# A nanobody against a Bacteroidia Rieske protein

Our target was a Rieske (2Fe-2S) protein from Bacteroidia: MKKIAICTTEECQSLGKKEVTIEGQPILIIYSDGKYYAIDSLCPHAKTRLISGRIEDETLTCANHGICFDLSDGAIRLDKIDEDLLEQLDVDNLPFGSLKIYPLTIENGMIMIEI

The starting nanobody, numbered sequentially along its chain: QVQLQESGGGLVQAGGSLRLSCAVSGSTSNIAVVGWYRQAPGKQREFVASIRSDGSTSYRDSVKGRFTISRDNAKNTVYLQMNSLKPEDTAVYYCNAQLPNTYPSSGPNNYWGQGTQVTVSS

Structure prediction before any mutation:
Amino acid sequence: MKKIAICTTEECQSLGKKEVTIEGQPILIIYSDGKYYAIDSLCPHAKTRLISGRIEDETLTCANHGICFDLSDGAIRLDKIDEDLLEQLDVDNLPFGSLKIYPLTIENGMIMIEI
Amino acid sequence: QVQLQESGGGLVQAGGSLRLSCAVSGSTSNIAVVGWYRQAPGKQREFVASIRSDGSTSYRDSVKGRFTISRDNAKNTVYLQMNSLKPEDTAVYYCNAQLPNTYPSSGPNNYWGQGTQVTVSS
């Protein structure tokens, strides 16, 4: 893997979310509650852009169907998905995977990701 | 790979208690969350409880106050203490584990056990 500089911490804080494309991979950089995250920009369920998603308590909920993911490890937060949606999901045969997370570090005020 | 083995199910009268165990083996050094799910005949599998690597817990509303999820890291085992059991708790209970999905990792990151039957009689 190689480290790639994305933007300053100040820019990321100001935007809240920033999409970038690195070697054809759409990646979303998120600032929330003093922490930074790098995730796949497209929801695993329907490939909806996650920049429109709602962030709460270190989770991200996709705007399209309300699938919720943990920002720290990409796990599907079935405990945070609305009951109406859960009743429509076959949780032992989900047609989608978890959210891809990219390692992120801060070096001299610059957001760095490993890809 | 991760393997999950549930145990502790059985027949119990309403109002009784059971403790389920989920023994986790294989490549277990970095499990993000372990959860309990249940499936009654003719129904879809539903969430019951989960415990994350940081110790935080979540519960289905219908079991809050009656069920407690806990973890023994030394034994790589997650427990579900089920108190005040009701006939509607009757189901096969499954353990689930999710691994982190952090680049460059690939391959399966969601695992299920084989299930253990819980039957609550009136």

Every structure and effect here was computed, not measured.

## The CDR3 loop and its CDR2 neighbours

We began with Y103H, and the predicted effect on affinity was strongly detrimental. In the parent, our best design so far, Tyr103 of CDR3 lay against the target's Met1, Lys100, Tyr102 and Ile115, pairing backbones with Ile101. Histidine held none of this, and the nanobody shifted. The smaller, more polar ring probably could not fill that site.

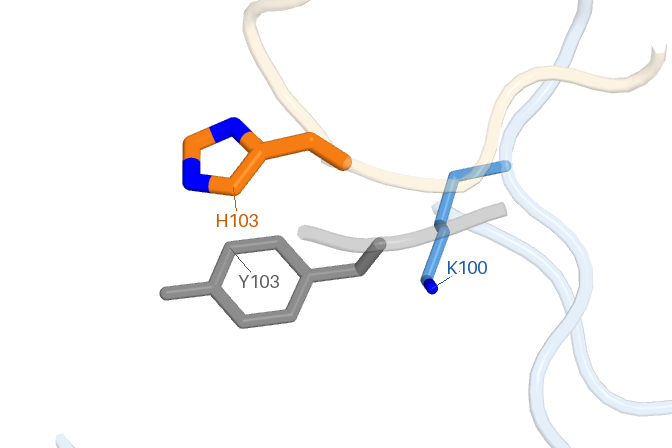
Y103H near target Lys100, with the old binder laid onto the new pose, the old side chain gray, the new one orange and target residues blue. Each close-up shows one of several predicted models, with close polar atoms joined by dashes; only those that persist from model to model count as bonds in the text.

Honestly, the S58R/P104Y mutant looked like a big step backward in predicted binding. The binder's Ser58, in CDR2, had hydrogen-bonded to target Asp79, and its Pro104 had touched target Met1. Both replacements were bulkier, but with no trustworthy pose we could not blame either one.

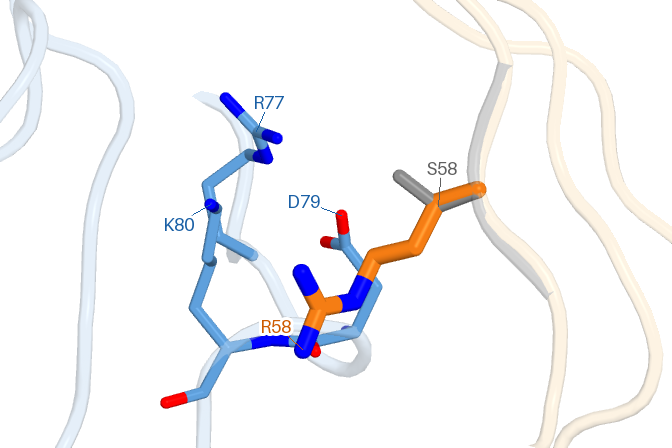
S58R laid onto the parent's pose, with target Arg77, Asp79 and Lys80.

For S58N alone, the interface was predicted to bind much worse. Asparagine can donate a hydrogen bond, as serine did to target Asp79, yet the complex had no reliable arrangement. Perhaps this particular parent depended on serine's exact geometry.

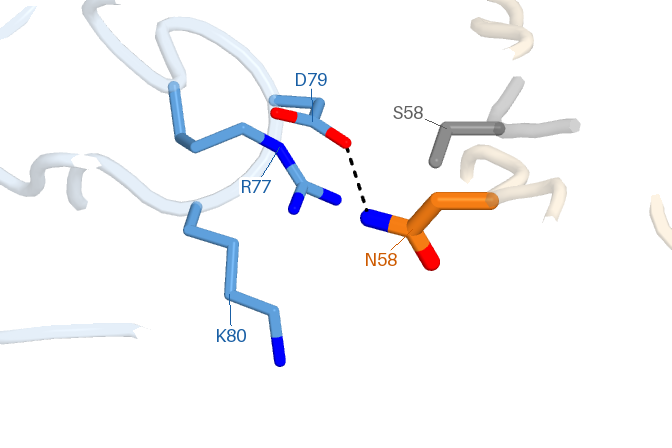
S58N with target Arg77, Asp79 and Lys80.

The R52E/N101H mutant's predicted engagement with the target faded sharply, and its placement was uncertain. The binder's Arg52, in CDR2, had formed salt bridges with target Asp70 and Asp73, which glutamate would presumably repel. Its Asn101, in CDR3, had paired backbones with target Asp73 and Ile101 and hydrogen-bonded to Ser98 and the Leu99 backbone. Either change could have done the damage.

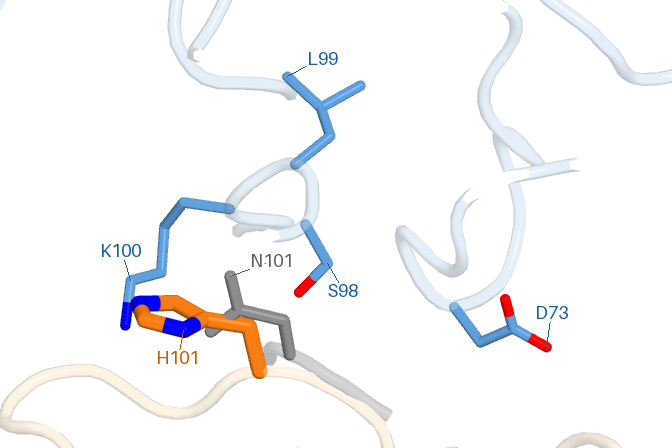
N101H laid onto the parent's pose, with target Asp73, Ser98, Leu99 and Lys100.

## Around the target's Asp73 and Pro103

With A32N, the expected effect on affinity was severely detrimental. Ala32 in CDR1 had rested against target Asp73, so the larger amide may have lacked room. No dependable pose emerged to check that idea.

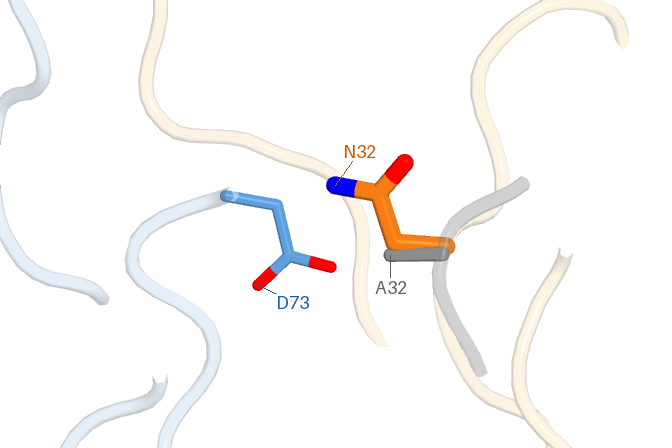
A32N beside target Asp73.

Frankly, S50H/T102L looked like a wash in the prediction. In CDR2, His50 leaned on target Asp79, which serine had only grazed. In CDR3, Leu102 kept threonine's contact with target Pro103 and reached Ile101 too. Extra contact brought no net benefit, so we kept the parent.

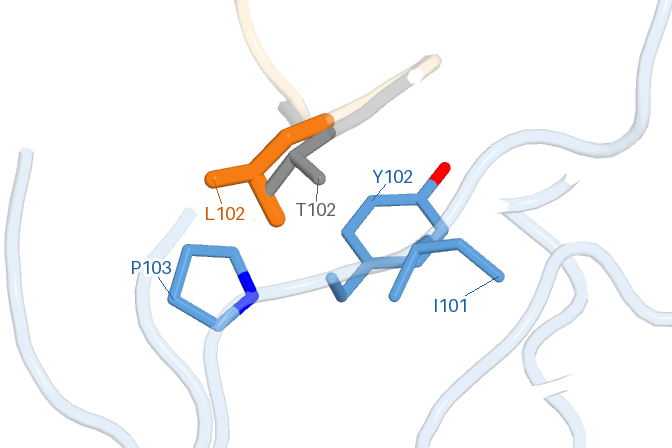
T102L with target Ile101, Tyr102 and Pro103.

For S53D/P100K, the modelled interface bound better, and this mutant became the parent. Position 53 in CDR2 had no lasting target contact as serine or aspartate. The new lysine in CDR3 lay against target Asp73, as proline had, while the binder's Arg52 stopped packing on target Arg77. A positive charge plausibly suited this acidic patch, but no new salt bridge appeared, and neither change was tested alone.

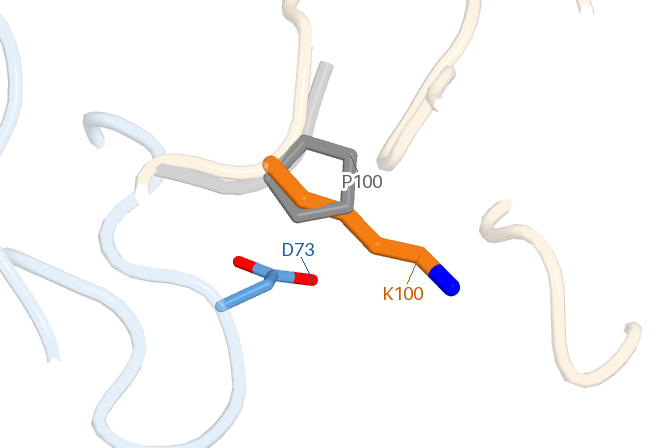
P100K beside target Asp73.

The R52T mutant's engagement with the target was predicted to fall steeply. Threonine touched target Asp73 but could not replace arginine's salt bridges to Asp70 and Asp73. The nanobody moved, and its Ala32, Lys100 and Asn101 all lost contacts with that same Asp73. I took this to mean that the long, charged side chain held the neighbouring loops in register.

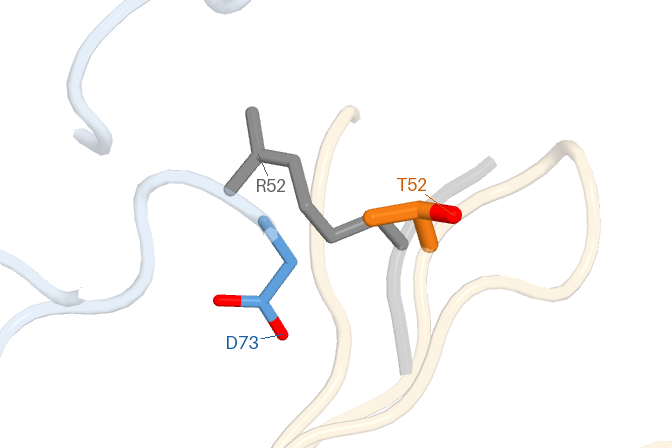
R52T near target Asp73, with the old binder laid onto the new pose.

The computed effect of T102V on affinity was detrimental. Valine has threonine's shape without the hydroxyl, and it kept the contact with target Pro103 while adding Ile101. Elsewhere, the binder's Gln98 came away from target Ile76. Leucine had made the same local contacts in a neutral double mutant, so these contacts did not explain the decline.

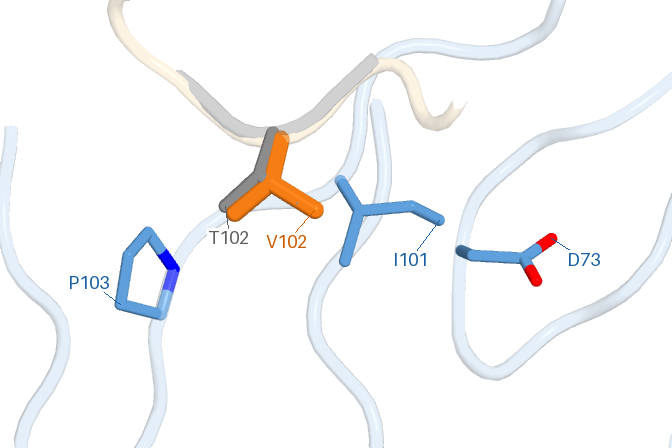
T102V with target Asp73, Ile101 and Pro103.

## CDR1 and the flank of CDR3

A32S/L99T honestly looked like a step backward in predicted affinity. The binder's Ser32 added a hydrogen bond to target Asp73, while its Thr99, in CDR3, only brushed that residue, as leucine had. Its Arg52 also stopped packing on target Asp70. A new hydrogen bond was not enough, though we could not separate the two changes.

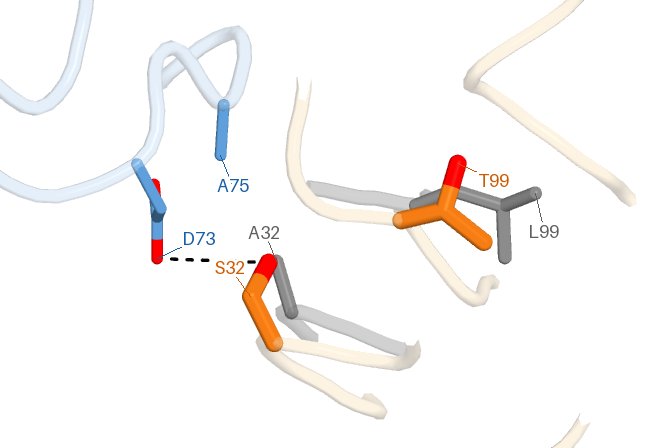
A32S and L99T with target Asp73 and Ala75.

With V33I, the interface was expected to bind better, and we carried the change forward. Val33 in CDR1 had hardly reached target Ala75, whereas the longer isoleucine settled against Arg77. The binder's Tyr37 and Ser50 gained hydrogen bonds to target Asp79, through its backbone in Tyr37's case, although some packing around target Asp70, Asp73 and Ala75 was lost. One added methylene seemed to have reseated the interface.

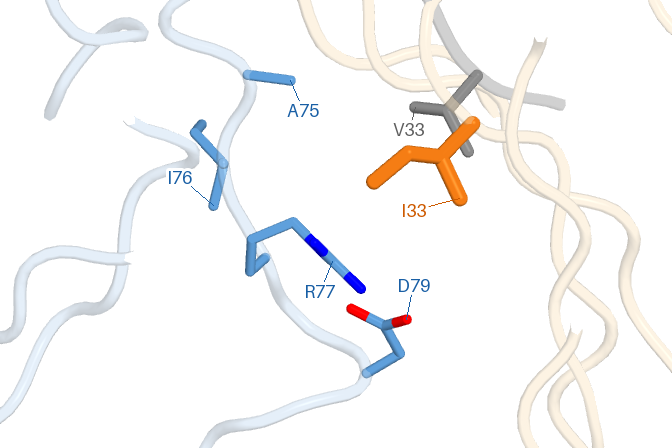
V33I with target Ala75, Ile76, Arg77 and Asp79.

The N110D mutant's predicted engagement weakened drastically, leaving no credible pose. Asn110 in CDR3 had hydrogen-bonded to the backbone of target Val91 and rested on Leu94. Aspartate is nearly the same shape, but it lacks the amide's hydrogen-bond donor, and its charge may have sat badly near target Asp92.

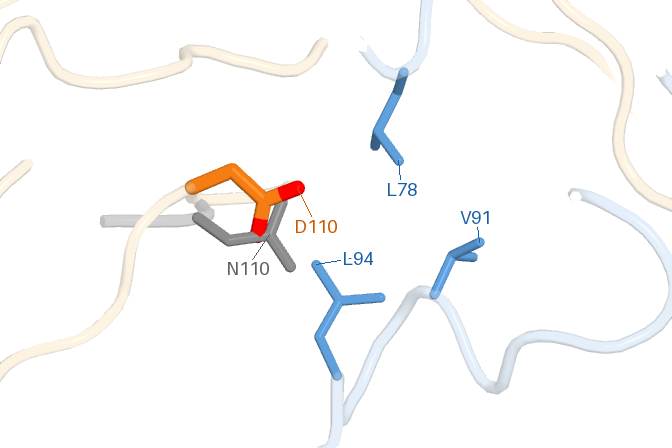
N110D laid onto the parent's pose, with target Leu78, Val91 and Leu94.

Then came A32S by itself, and its predicted effect on affinity was beneficial, making it the new parent. The binder's Ala32 had by now only skimmed target Asp73 and Ala75. Serine's small hydroxyl hydrogen-bonded to Asp73, and the binder's Ser58 gained a hydrogen bond to target Lys80. The earlier decline with A32S/L99T could therefore have reflected L99T, or the absence of Ile33 in that parent.

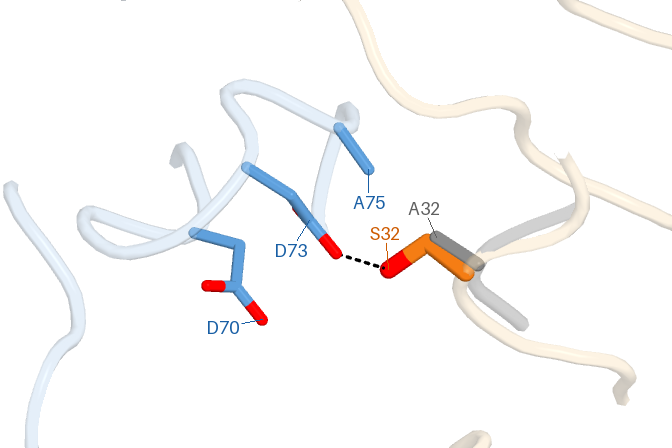
A32S with target Asp70, Asp73 and Ala75.

## The target's Ser98 and Asp79 regions

To be honest, Y103V/N109M looked like a step backward in the modelling. Valine kept none of the binder tyrosine's contacts, and its neighbours Thr102 and Pro104 let go of target Pro103 and Met1. Further along CDR3, methionine gave up Asn109's hydrogen bond to target Ser98. Each change removed something, so the cost may have been shared.

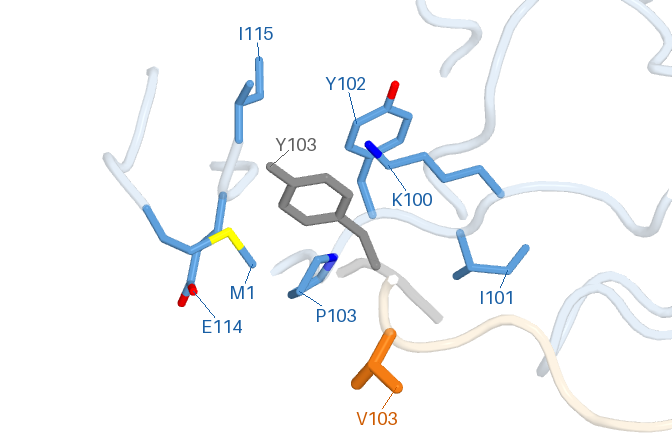
Y103V with target Met1, Lys100, Ile101, Tyr102, Pro103, Glu114 and Ile115.

For S58N in this parent, the interface was predicted to bind about the same, and we stayed with serine. Asparagine traded the hydrogen bond to target Lys80 for bonds to the side chain and backbone of Asp79. This very change had been highly damaging in the starting design, so its effect apparently depended on how the rest of the nanobody sat.

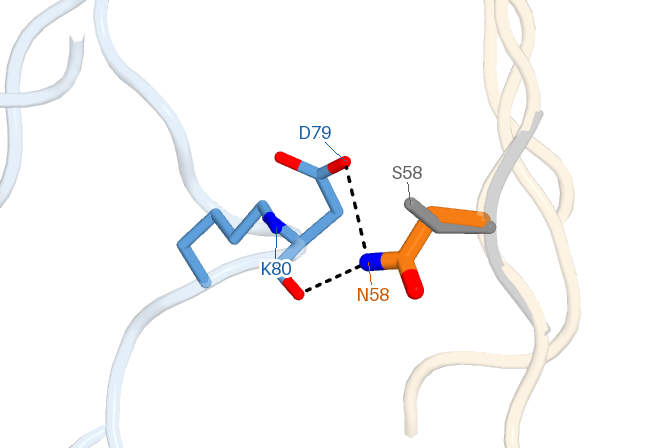
S58N with target Asp79 and Lys80.

The Y103S/N109Q mutant's engagement likely faded, according to the prediction. Serine abandoned the tyrosine's site and scarcely reached target Gly97. Glutamine exchanged the hydrogen bond to target Ser98 for packing on Leu94, Phe96 and Gly97. The binder's Arg52 found a salt bridge to target Glu58, but its framework Arg45 lost one to Asp92. The new contacts did not appear to repay the losses.

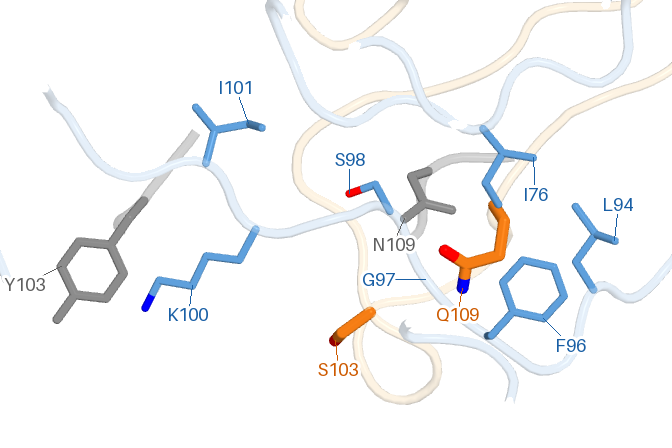
N109Q and Y103S with target Ile76, Leu94, Phe96, Gly97, Ser98, Lys100 and Ile101.

The expected effect of S50K/S58T on affinity was heavily detrimental, and the complex could not be placed with confidence. The binder's Ser50 and Ser58 had hydrogen-bonded to target Asp79 and Lys80, respectively. Lysine might seem a natural partner for Asp79, but it could also have been repelled by target Arg77 and Lys80. Threonine's share of the loss was unknown.

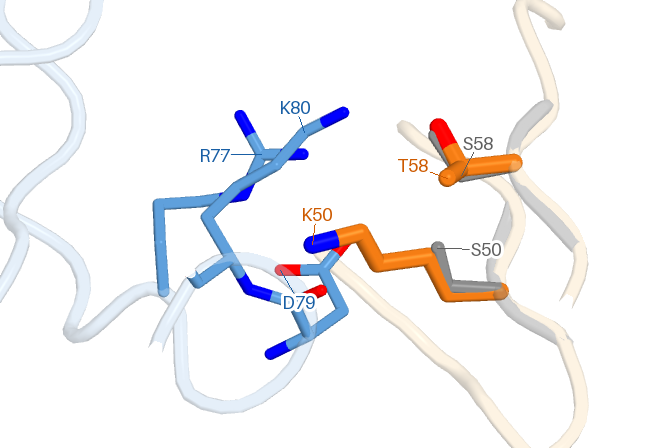
S50K and S58T laid onto the parent's pose, with target Arg77, Asp79 and Lys80.

## From the target's Asp73 to Leu78

Candidly, S32R/Y103D looked like a major setback for predicted binding. The binder's Arg32 turned serine's hydrogen bond into a salt bridge with target Asp73, but its Asp103 retained nothing of the tyrosine's contacts. The pose changed, and binder Ser50 left target Asp79. Losing the ring was a plausible cause, given Y103H, though arginine's bulk may have contributed.

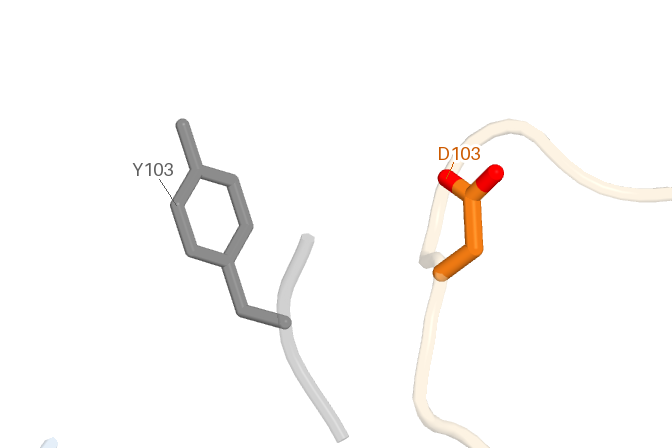
Y103D, with the old binder laid onto the new pose and no target residue near enough to draw.

For N96T, the modelled interface bound far worse. Asn96, at the base of CDR3, had made only glancing contact with target Leu78, and threonine made no stable contact. Yet the binder's Tyr37, Ser50 and Ser58 lost contacts with target Leu86, Asp79 and Lys80, respectively. So slight a direct contact could hardly explain this, and I suspect asparagine supported the shape of the binding surface.

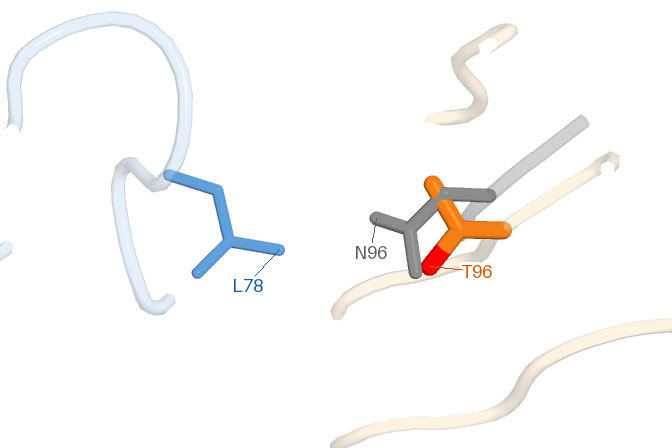
N96T near target Leu78.

## What this target wants from a binder

The best design combined A32S, V33I, S53D and P100K. It was predicted to bind far better than the starting nanobody, with a confidently modelled interface.

Its sequence was: QVQLQESGGGLVQAGGSLRLSCAVSGSTSNISIVGWYRQAPGKQREFVASIRDDGSTSYRDSVKGRFTISRDNAKNTVYLQMNSLKPEDTAVYYCNAQLKNTYPSSGPNNYWGQGTQVTVSS

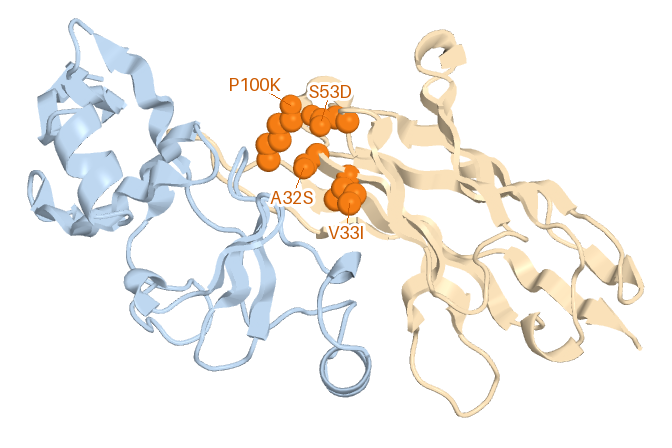
The whole final complex, with the target pale blue, the binder pale orange and side chains that differ from the start as orange spheres.

The predictions favored a binder that met the target's acidic Asp70 and Asp73 with positive charge and hydrogen-bond donors. That meant arginine at binder position 52 and a small serine at 32, at least alongside the hydrophobic Ile33 that packed on target Arg77. The binder's Lys100 and Asp53 were supported only as a pair, and Asp53 sat near the like charge of target Asp73.

In CDR3, they favored a large aromatic Tyr103 against target Met1, Lys100, Tyr102 and Ile115, and every mutant that replaced it fared worse. Neutral amides were preferred at binder positions 96 and 110. The binder's Asn101 and Asn109 hydrogen-bonded around target Ser98, although neither was changed alone.

Around target Asp79 and Lys80, the binder's Ser50 and Ser58 supplied hydrogen bonds, with some tolerance for substitution depending on the parent. The framework contributed too, with Tyr37 and Phe47 against target Leu78 and Asp79, and Arg45 and Arg60 forming salt bridges to target Asp92 and Glu83, though none of these was varied.

Finally, the predictions argued against shrinking the binder's Tyr103 or Arg52, putting an acid at 110, or going larger than serine at 32. They also warned against trusting an added contact or a conservative swap without checking what moved elsewhere.